Researcher: The target is a putative bacterial pterin-4-alpha-carbinolamine dehydratase: MSDELQSRTCTPCRGDVPPMTKAEAKRQLAQTPAWTLSDDGRCIERSFTFDDFKDAMSFVAKLGELAETEGHHPDICFGWGWARVTWQTKKINGLHDNDFIMAAKTDGLAPT

The starting antibody Fv is: VH: QITLKESGPTLVKPTQTLTLTCTFSGFSLSTIDLAFSWIRQPPGKALEWLASIDSRDNNDYNPSLKSRLTVTKDTSKNQVVLTMTNMDPVDTATYYCARTKQLVFAYWGQGTLVTVSS VL: DIQMTQSPSSLSTSVGDRVTITCRASQDIYDEVAWYQQKPGKAPKLLIYGATTLESGVASRFSGSGSGTDFTFTISSLQPEDVATYFCQQDNTYDYTFGQGTKLEIK

A model of the two together, with the target as the first chain:
Amino acid sequence: MSDELQSRTCTPCRGDVPPMTKAEAKRQLAQTPAWTLSDDGRCIERSFTFDDFKDAMSFVAKLGELAETEGHHPDICFGWGWARVTWQTKKINGLHDNDFIMAAKTDGLAPT
Amino acid sequence: QITLKESGPTLVKPTQTLTLTCTFSGFSLSTIDLAFSWIRQPPGKALEWLASIDSRDNNDYNPSLKSRLTVTKDTSKNQVVLTMTNMDPVDTATYYCARTKQLVFAYWGQGTLVTVSS
Amino acid sequence: DIQMTQSPSSLSTSVGDRVTITCRASQDIYDEVAWYQQKPGKAPKLLIYGATTLESGVASRFSGSGSGTDFTFTISSLQPEDVATYFCQQDNTYDYTFGQGTKLEIK
């Protein structure tokens, strides 16, 4: 399922595009089942675990490079053995196809 | 234990501005996705959503009332504040605050009745 | 905005009876409906979300079904404490709308 999303690239989002409805977002979440819709319905989030701080920091660095390449950027918190990644399209204050494309690509960076 | 409590005046004169405060507790402030809403219910009538505010201070307003409503949040005081201008007797209602959980109102305050009358 | 039309507006029935309340959305909202119970003088209480999912701590006699535009709320065997007004709500968009309510009484 996420292989199709991982192969796509982000496209520029127009500011007048409405954010996804809850039903639209839930349909997309079926392709990225490890991600969770936020309480305000405007972002998706996933937590990741690692053996130590160095592994968490390495993951965050790879995600940062990916975000720069795609031109779409997450919010990230991380510490010893963990990272929490949040995707949202801030221009529309909500969710867009790009957020799910990036969620799938983010999953591809995590160790199995 | 999660709680929400509405406070403010119970009687307001026509044309005045109503300010209501919702104070919340039992919530972790570590999540950036918290959302709160104001909903009112005239006596014996249906619920009407008024406004929402998200964790990033972005607001949504009922389009029919948008010009009269402002919602703000003060996380240092655990408060959400509703301001409604130009009150009219038809605005007499019980006003609730609620926490939105994935767009569903899972937690409600007990409500405060606001009467608008001369 | 999405209109939610609820029926019946009131219902009087006996303890032990099956109760059915319906809600129709003015456009397709998939399964994004919630059901609330409101007792006199009290705030609404969430019973069901996502059309079919029972909120934690809610009695199993409550259930919901439907998708698209037509939704049903059911009490399998009415209990005295179920006397209340019941509301549906669409939560598919950020401009939430509620049904007009169904007042449930015991004969």

Modeller: All structures and binding changes here are computational predictions, not experimental observations.

Researcher: Numbering each chain sequentially, with H: and L: for the binder's heavy and light chains and no prefix for the target, what does H:D54E do?

Modeller: H:D54, in CDR-H2, forms a salt bridge with R42 but also lies against the negatively charged D40. The swap is predicted to be neutral. Glutamate loses the bridge and stays beside D40, so extra length seems to offer no relief from the repulsion.

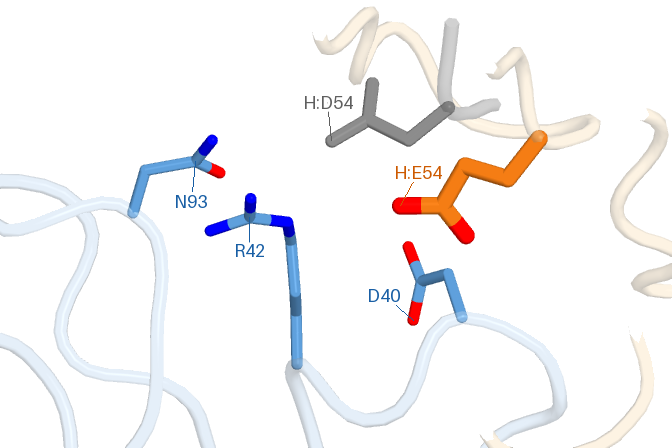
H:D54E near D40, R42 and N93, with the old side chain gray, the new one orange and target residues blue. In every panel, a dashed line is a polar contact in that particular model; the text follows the consensus of the predictions, so the two can differ.

Researcher: What about H:D54L+H:R99F?

Modeller: This replaces both R42's partner H:D54 and H:R99, which pairs with D39 from CDR-H3. Computed binding holds level. Leucine rests against D40 and R42, while phenylalanine only grazes D39. Removing the repulsion from D40 may offset the lost salt bridges.

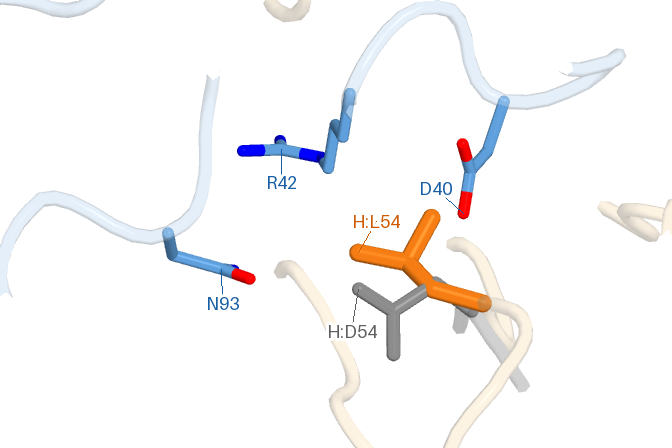
H:D54L with D40, R42 and N93.

Researcher: And H:K101L, also in CDR-H3?

Modeller: The lysine hardly reaches D39. Replacing it is predicted to be harmless. Leucine is just as peripheral, suggesting that this charge contributes little.

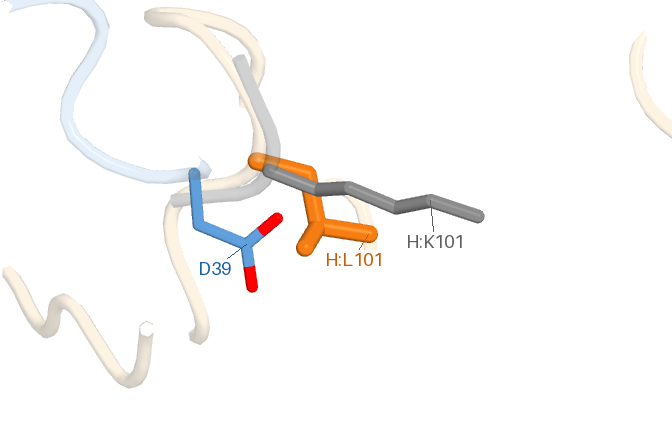
H:K101L beside D39.

Researcher: How does H:Q102H+L:N92P fare?

Modeller: H:Q102 hydrogen-bonds with K22, L37 and D39. L:N92, in CDR-L3, touches T21 and bonds to the backbone of K22 and A23. The candidate is a poorer predicted binder. Its placement is too uncertain to describe contacts. Proline lacks a backbone NH and could disrupt the bonding, but either swap may be responsible.

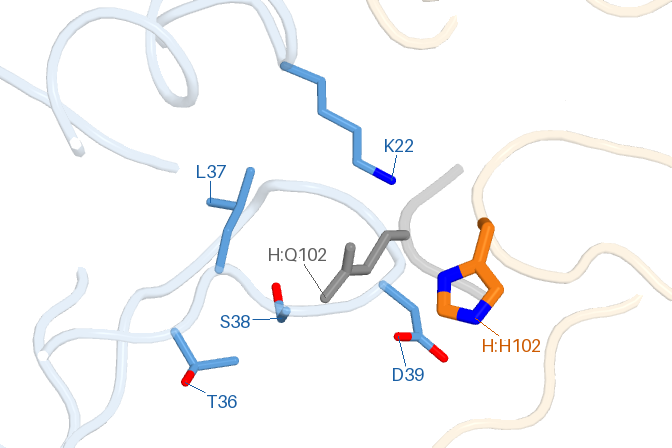
H:Q102H with K22 and the target stretch from T36 to D39.

Researcher: What happens with the shorter acid in L:E32D?

Modeller: L:E32, in CDR-L1, lies against A23 and forms salt bridges with K22 and K26 on a target helix. Computed binding goes down. No reliable pose emerges, so it is only an inference that aspartate is too short to serve both lysines.

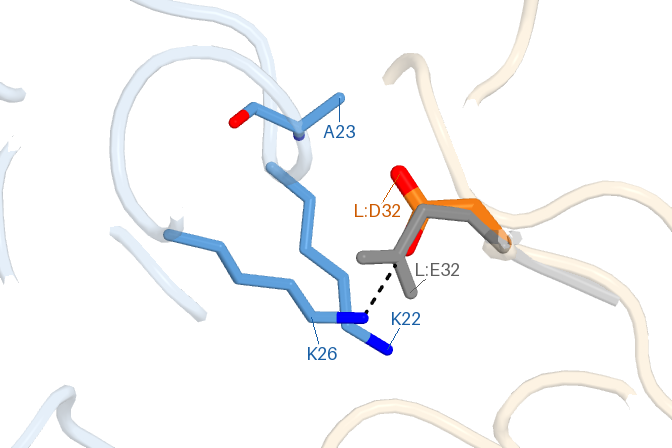
L:E32D with K22, A23 and K26.

Researcher: And H:I32T, in CDR-H1?

Modeller: The isoleucine only brushes T86. This swap is predicted to be neutral. Threonine makes no lasting target contact, so the position probably matters little to the interface.

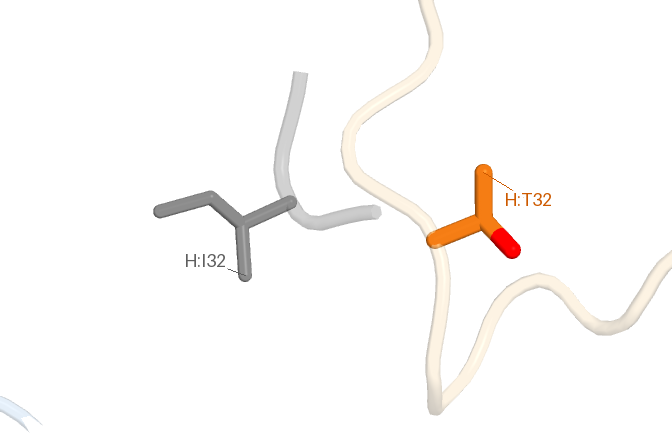
H:I32T, with the old binder overlaid on the new pose and no target residue near enough to draw.

Researcher: What does H:L103M do?

Modeller: This CDR-H3 leucine sits against K22 and G41 and shares a backbone hydrogen bond with D39. Computed binding goes up sharply, and this candidate replaces the start as the running best. Methionine keeps those contacts and also reaches D40, while H:T100 gains a bond to the D39 backbone and H:Q102 loses its bond to L37. The flexible, unbranched side chain may let the two loops settle together more closely.

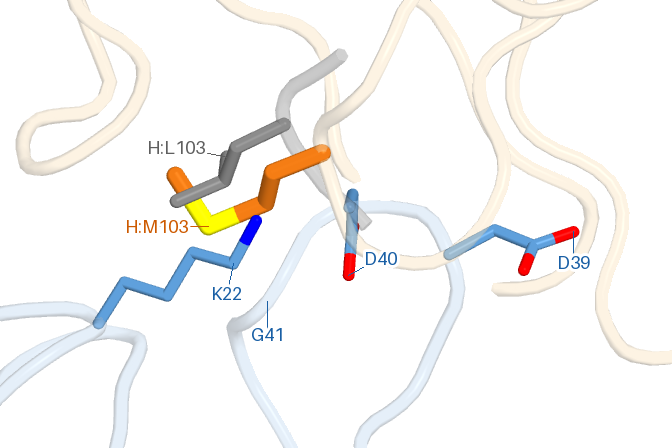
H:L103M among K22, D39, D40 and G41.

Researcher: On that background, what about L:Y94R?

Modeller: The CDR-L3 tyrosine touches G41 and R42 and hydrogen-bonds to the G41 backbone. Computed binding is about the same, so tyrosine stays. Arginine loses that bond and lies against D40 and R42, where attraction to one may balance repulsion from the other.

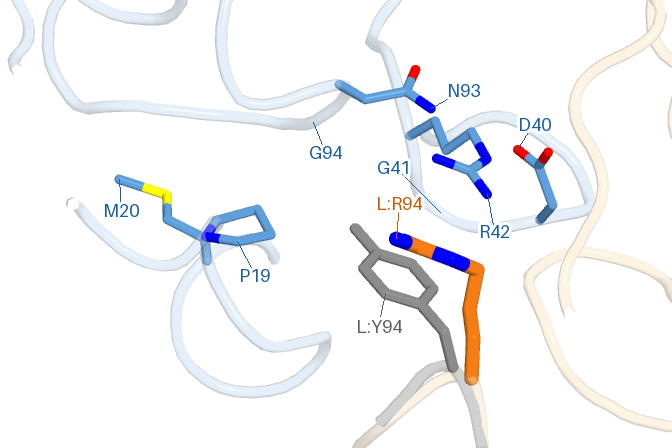
L:Y94R with nearby target residues, including D40, G41 and R42.

Researcher: And H:D33H?

Modeller: This CDR-H1 aspartate contacts S38 and bonds to the backbone of D39, close to that residue's negative charge. The swap is predicted to be beneficial and joins the running best. Histidine nestles against S38 and C43 and makes a backbone hydrogen bond with D40, while H:D54 regains its bridge to R42. Trading an acid for a ring probably eases repulsion and improves packing.

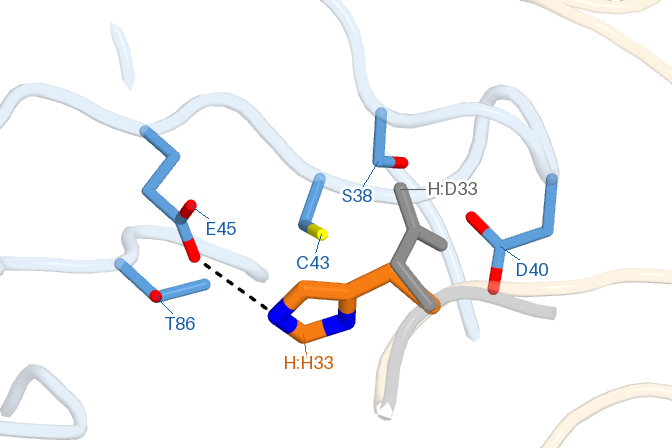
H:D33H near S38, D40, C43 and E45, with the old binder overlaid on the new pose.

Researcher: How does L:N92L compare?

Modeller: The asparagine hydrogen-bonds to the backbone of K22 and A23. This candidate is a far poorer predicted binder. Leucine touches A23, but those bonds disappear, likely because a nonpolar side chain cannot satisfy exposed backbone groups.

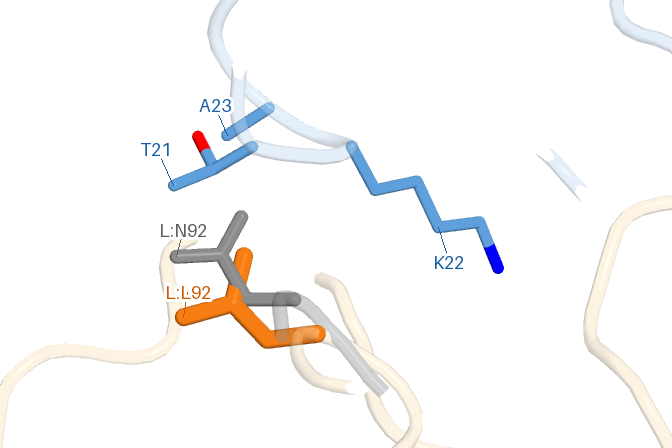
L:N92L beside T21, K22 and A23.

Researcher: What about H:R99L?

Modeller: The arginine forms a salt bridge with D39. Replacing it is predicted to be harmful. Leucine finds no stable target contact, suggesting that the bridge matters. The earlier neutral candidate containing H:R99F had another swap and a different background, which may have masked the loss.

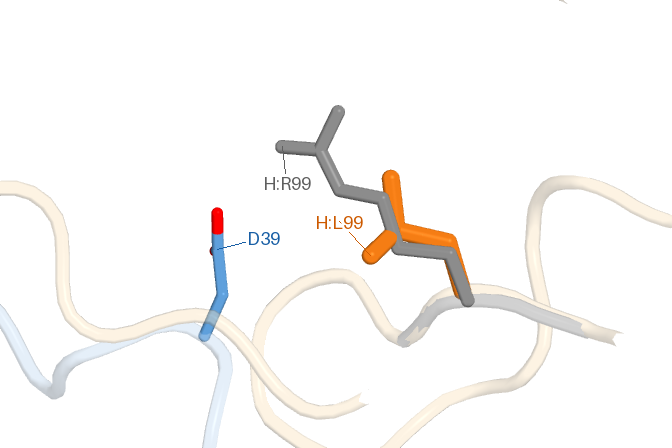
H:R99L with D39.

Researcher: And an aromatic ring, with L:N92F?

Modeller: Again the asparagine starts out bonded to the K22 and A23 backbone. Computed binding goes down steeply. Phenylalanine leans on T21 and A23 without hydrogen bonds, and L:E32 loses its packing against A23 and K26. As with leucine, nonpolar contact seems a poor substitute.

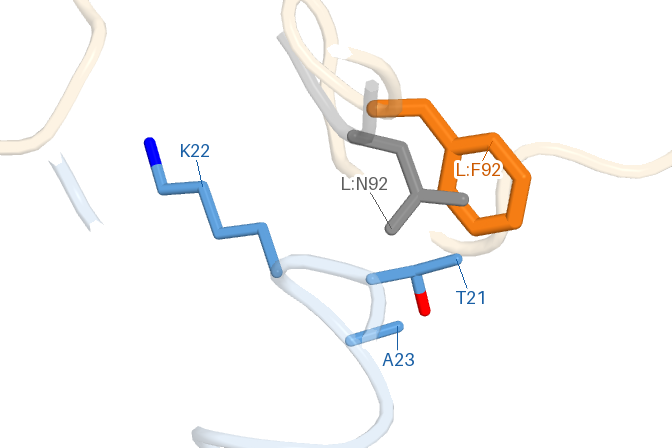
L:N92F beside T21, K22 and A23.

Researcher: What comes of H:D54S+L:N92D?

Modeller: H:D54 pairs with R42 close to D40, and L:N92 holds that same helix backbone. Together the swaps are predicted to be neutral, and neither is kept. Serine touches D40, shedding both the bridge and the repulsion, which may cancel. L:D92 preserves the backbone bonds and adds a hydrogen bond to T21, plausibly because it resembles asparagine in size and polarity.

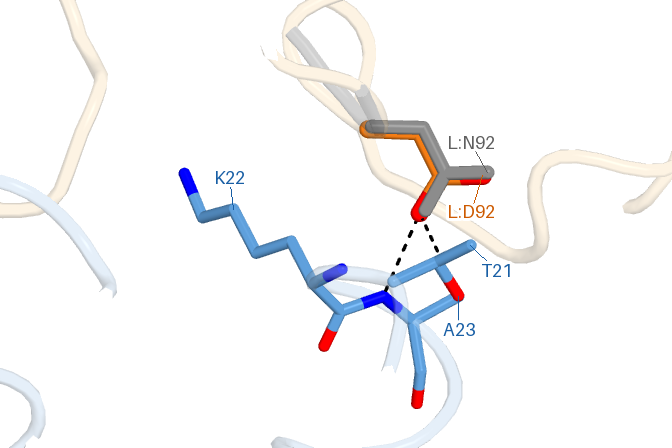
L:N92D with T21, K22 and A23.

Researcher: And H:A35R, in CDR-H1?

Modeller: The alanine sits against D40. This swap is predicted to be deleterious. Arginine still touches D40 but brings positive charge near R42, and the backbone-to-backbone bond between H:Q102 and D39 is lost. Both bulk and repulsion could contribute.

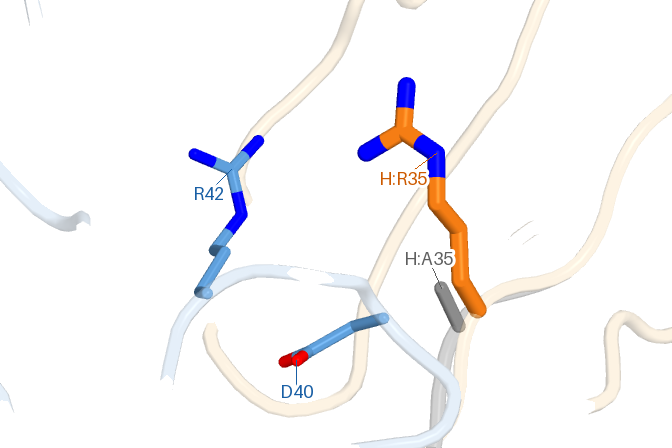
H:A35R with D40 and R42.

Researcher: What does H:L34M+L:Y30V do?

Modeller: H:L34, in CDR-H1, skims D39 and D40, while L:Y30, in CDR-L1, rests on A23. The candidate is a better predicted binder and becomes the running best. Methionine has no persistent target contact, and valine still meets A23. Elsewhere, H:S55 gains a hydrogen bond to D40 and H:D54 packs against it. The loops may shift, but the swapped residues' own contacts don't explain the gain, and neither can be credited alone.

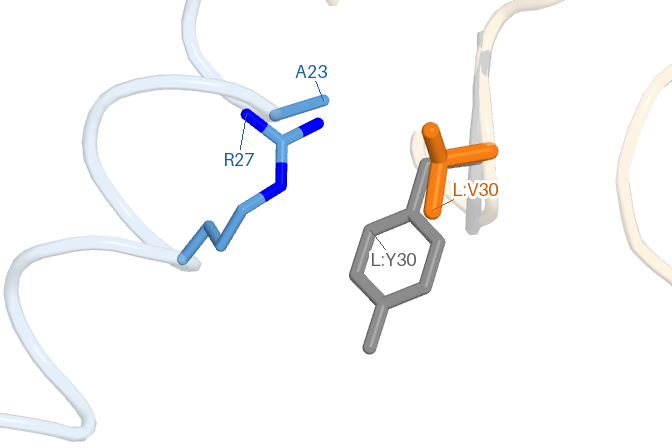
L:Y30V with A23 and R27.

Researcher: And L:E32R+L:N92D?

Modeller: L:E32 bridges to K22 and K26, and L:N92 bonds to the K22 and A23 backbone. The pair is predicted to be strongly deleterious. Aspartate keeps those backbone bonds, whereas arginine loses the salt bridges and puts positive charge beside K26. Charge reversal is the likelier cause, though no candidate isolates it.

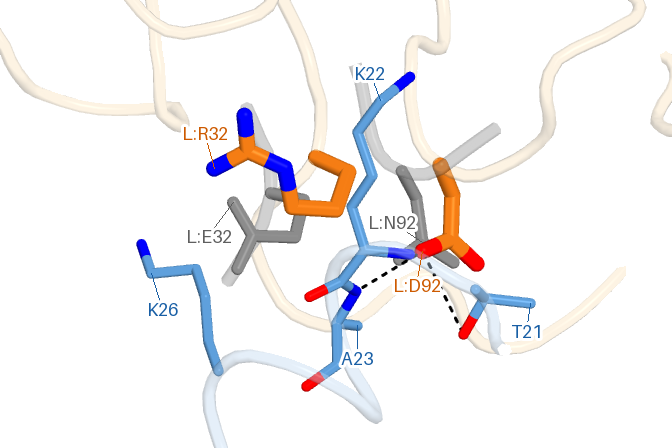
L:E32R+L:N92D with T21, K22, A23 and K26.

Researcher: Which candidate is best overall?

Modeller: The one carrying H:D33H+H:L34M+H:L103M+L:Y30V, a far better predicted binder than the start, with a confidently modelled interface. Its sequence is: VH: QITLKESGPTLVKPTQTLTLTCTFSGFSLSTIHMAFSWIRQPPGKALEWLASIDSRDNNDYNPSLKSRLTVTKDTSKNQVVLTMTNMDPVDTATYYCARTKQMVFAYWGQGTLVTVSS VL: DIQMTQSPSSLSTSVGDRVTITCRASQDIVDEVAWYQQKPGKAPKLLIYGATTLESGVASRFSGSGSGTDFTFTISSLQPEDVATYFCQQDNTYDYTFGQGTKLEIK

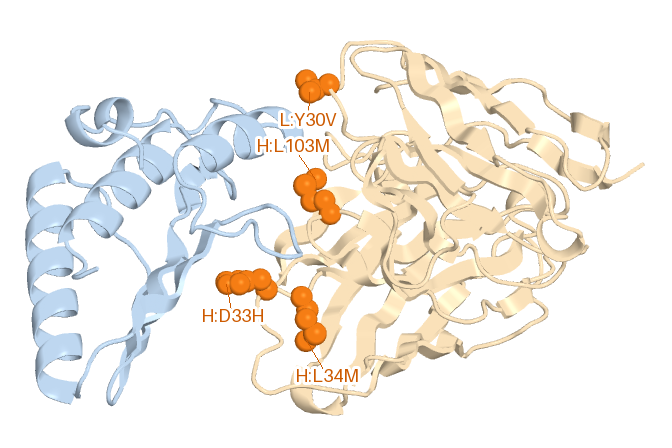
The whole final complex, with the target pale blue, the binder pale orange and side chains that differ from the start as orange spheres.

Researcher: What does this target want from a binder?

Modeller: The predictions favor a grip on two patches. At the helix bearing K22 and K26, they favor acids at L:D31, L:E32 and L:D91, with glutamate's reach at L:32. They also favor a small hydrogen-bonding side chain at L:92, such as asparagine, against the helix backbone.

At the loop from L37 to R42, they favor flexible methionine at H:103, histidine over aspartate at H:33, a small residue at H:35 and arginine at H:99 to pair with D39. Backbone hydrogen bonds from CDR-H3 hold this loop, while H:D54 and H:D60 pair with R42, although H:54 appears tolerant of change. H:M34 and L:V30 are supported only as a pair.

The predictions argue against shortening L:E32 or, probably, reversing its charge, against large nonpolar residues at L:92, against leucine in place of H:R99, and against arginine at H:35 beside R42.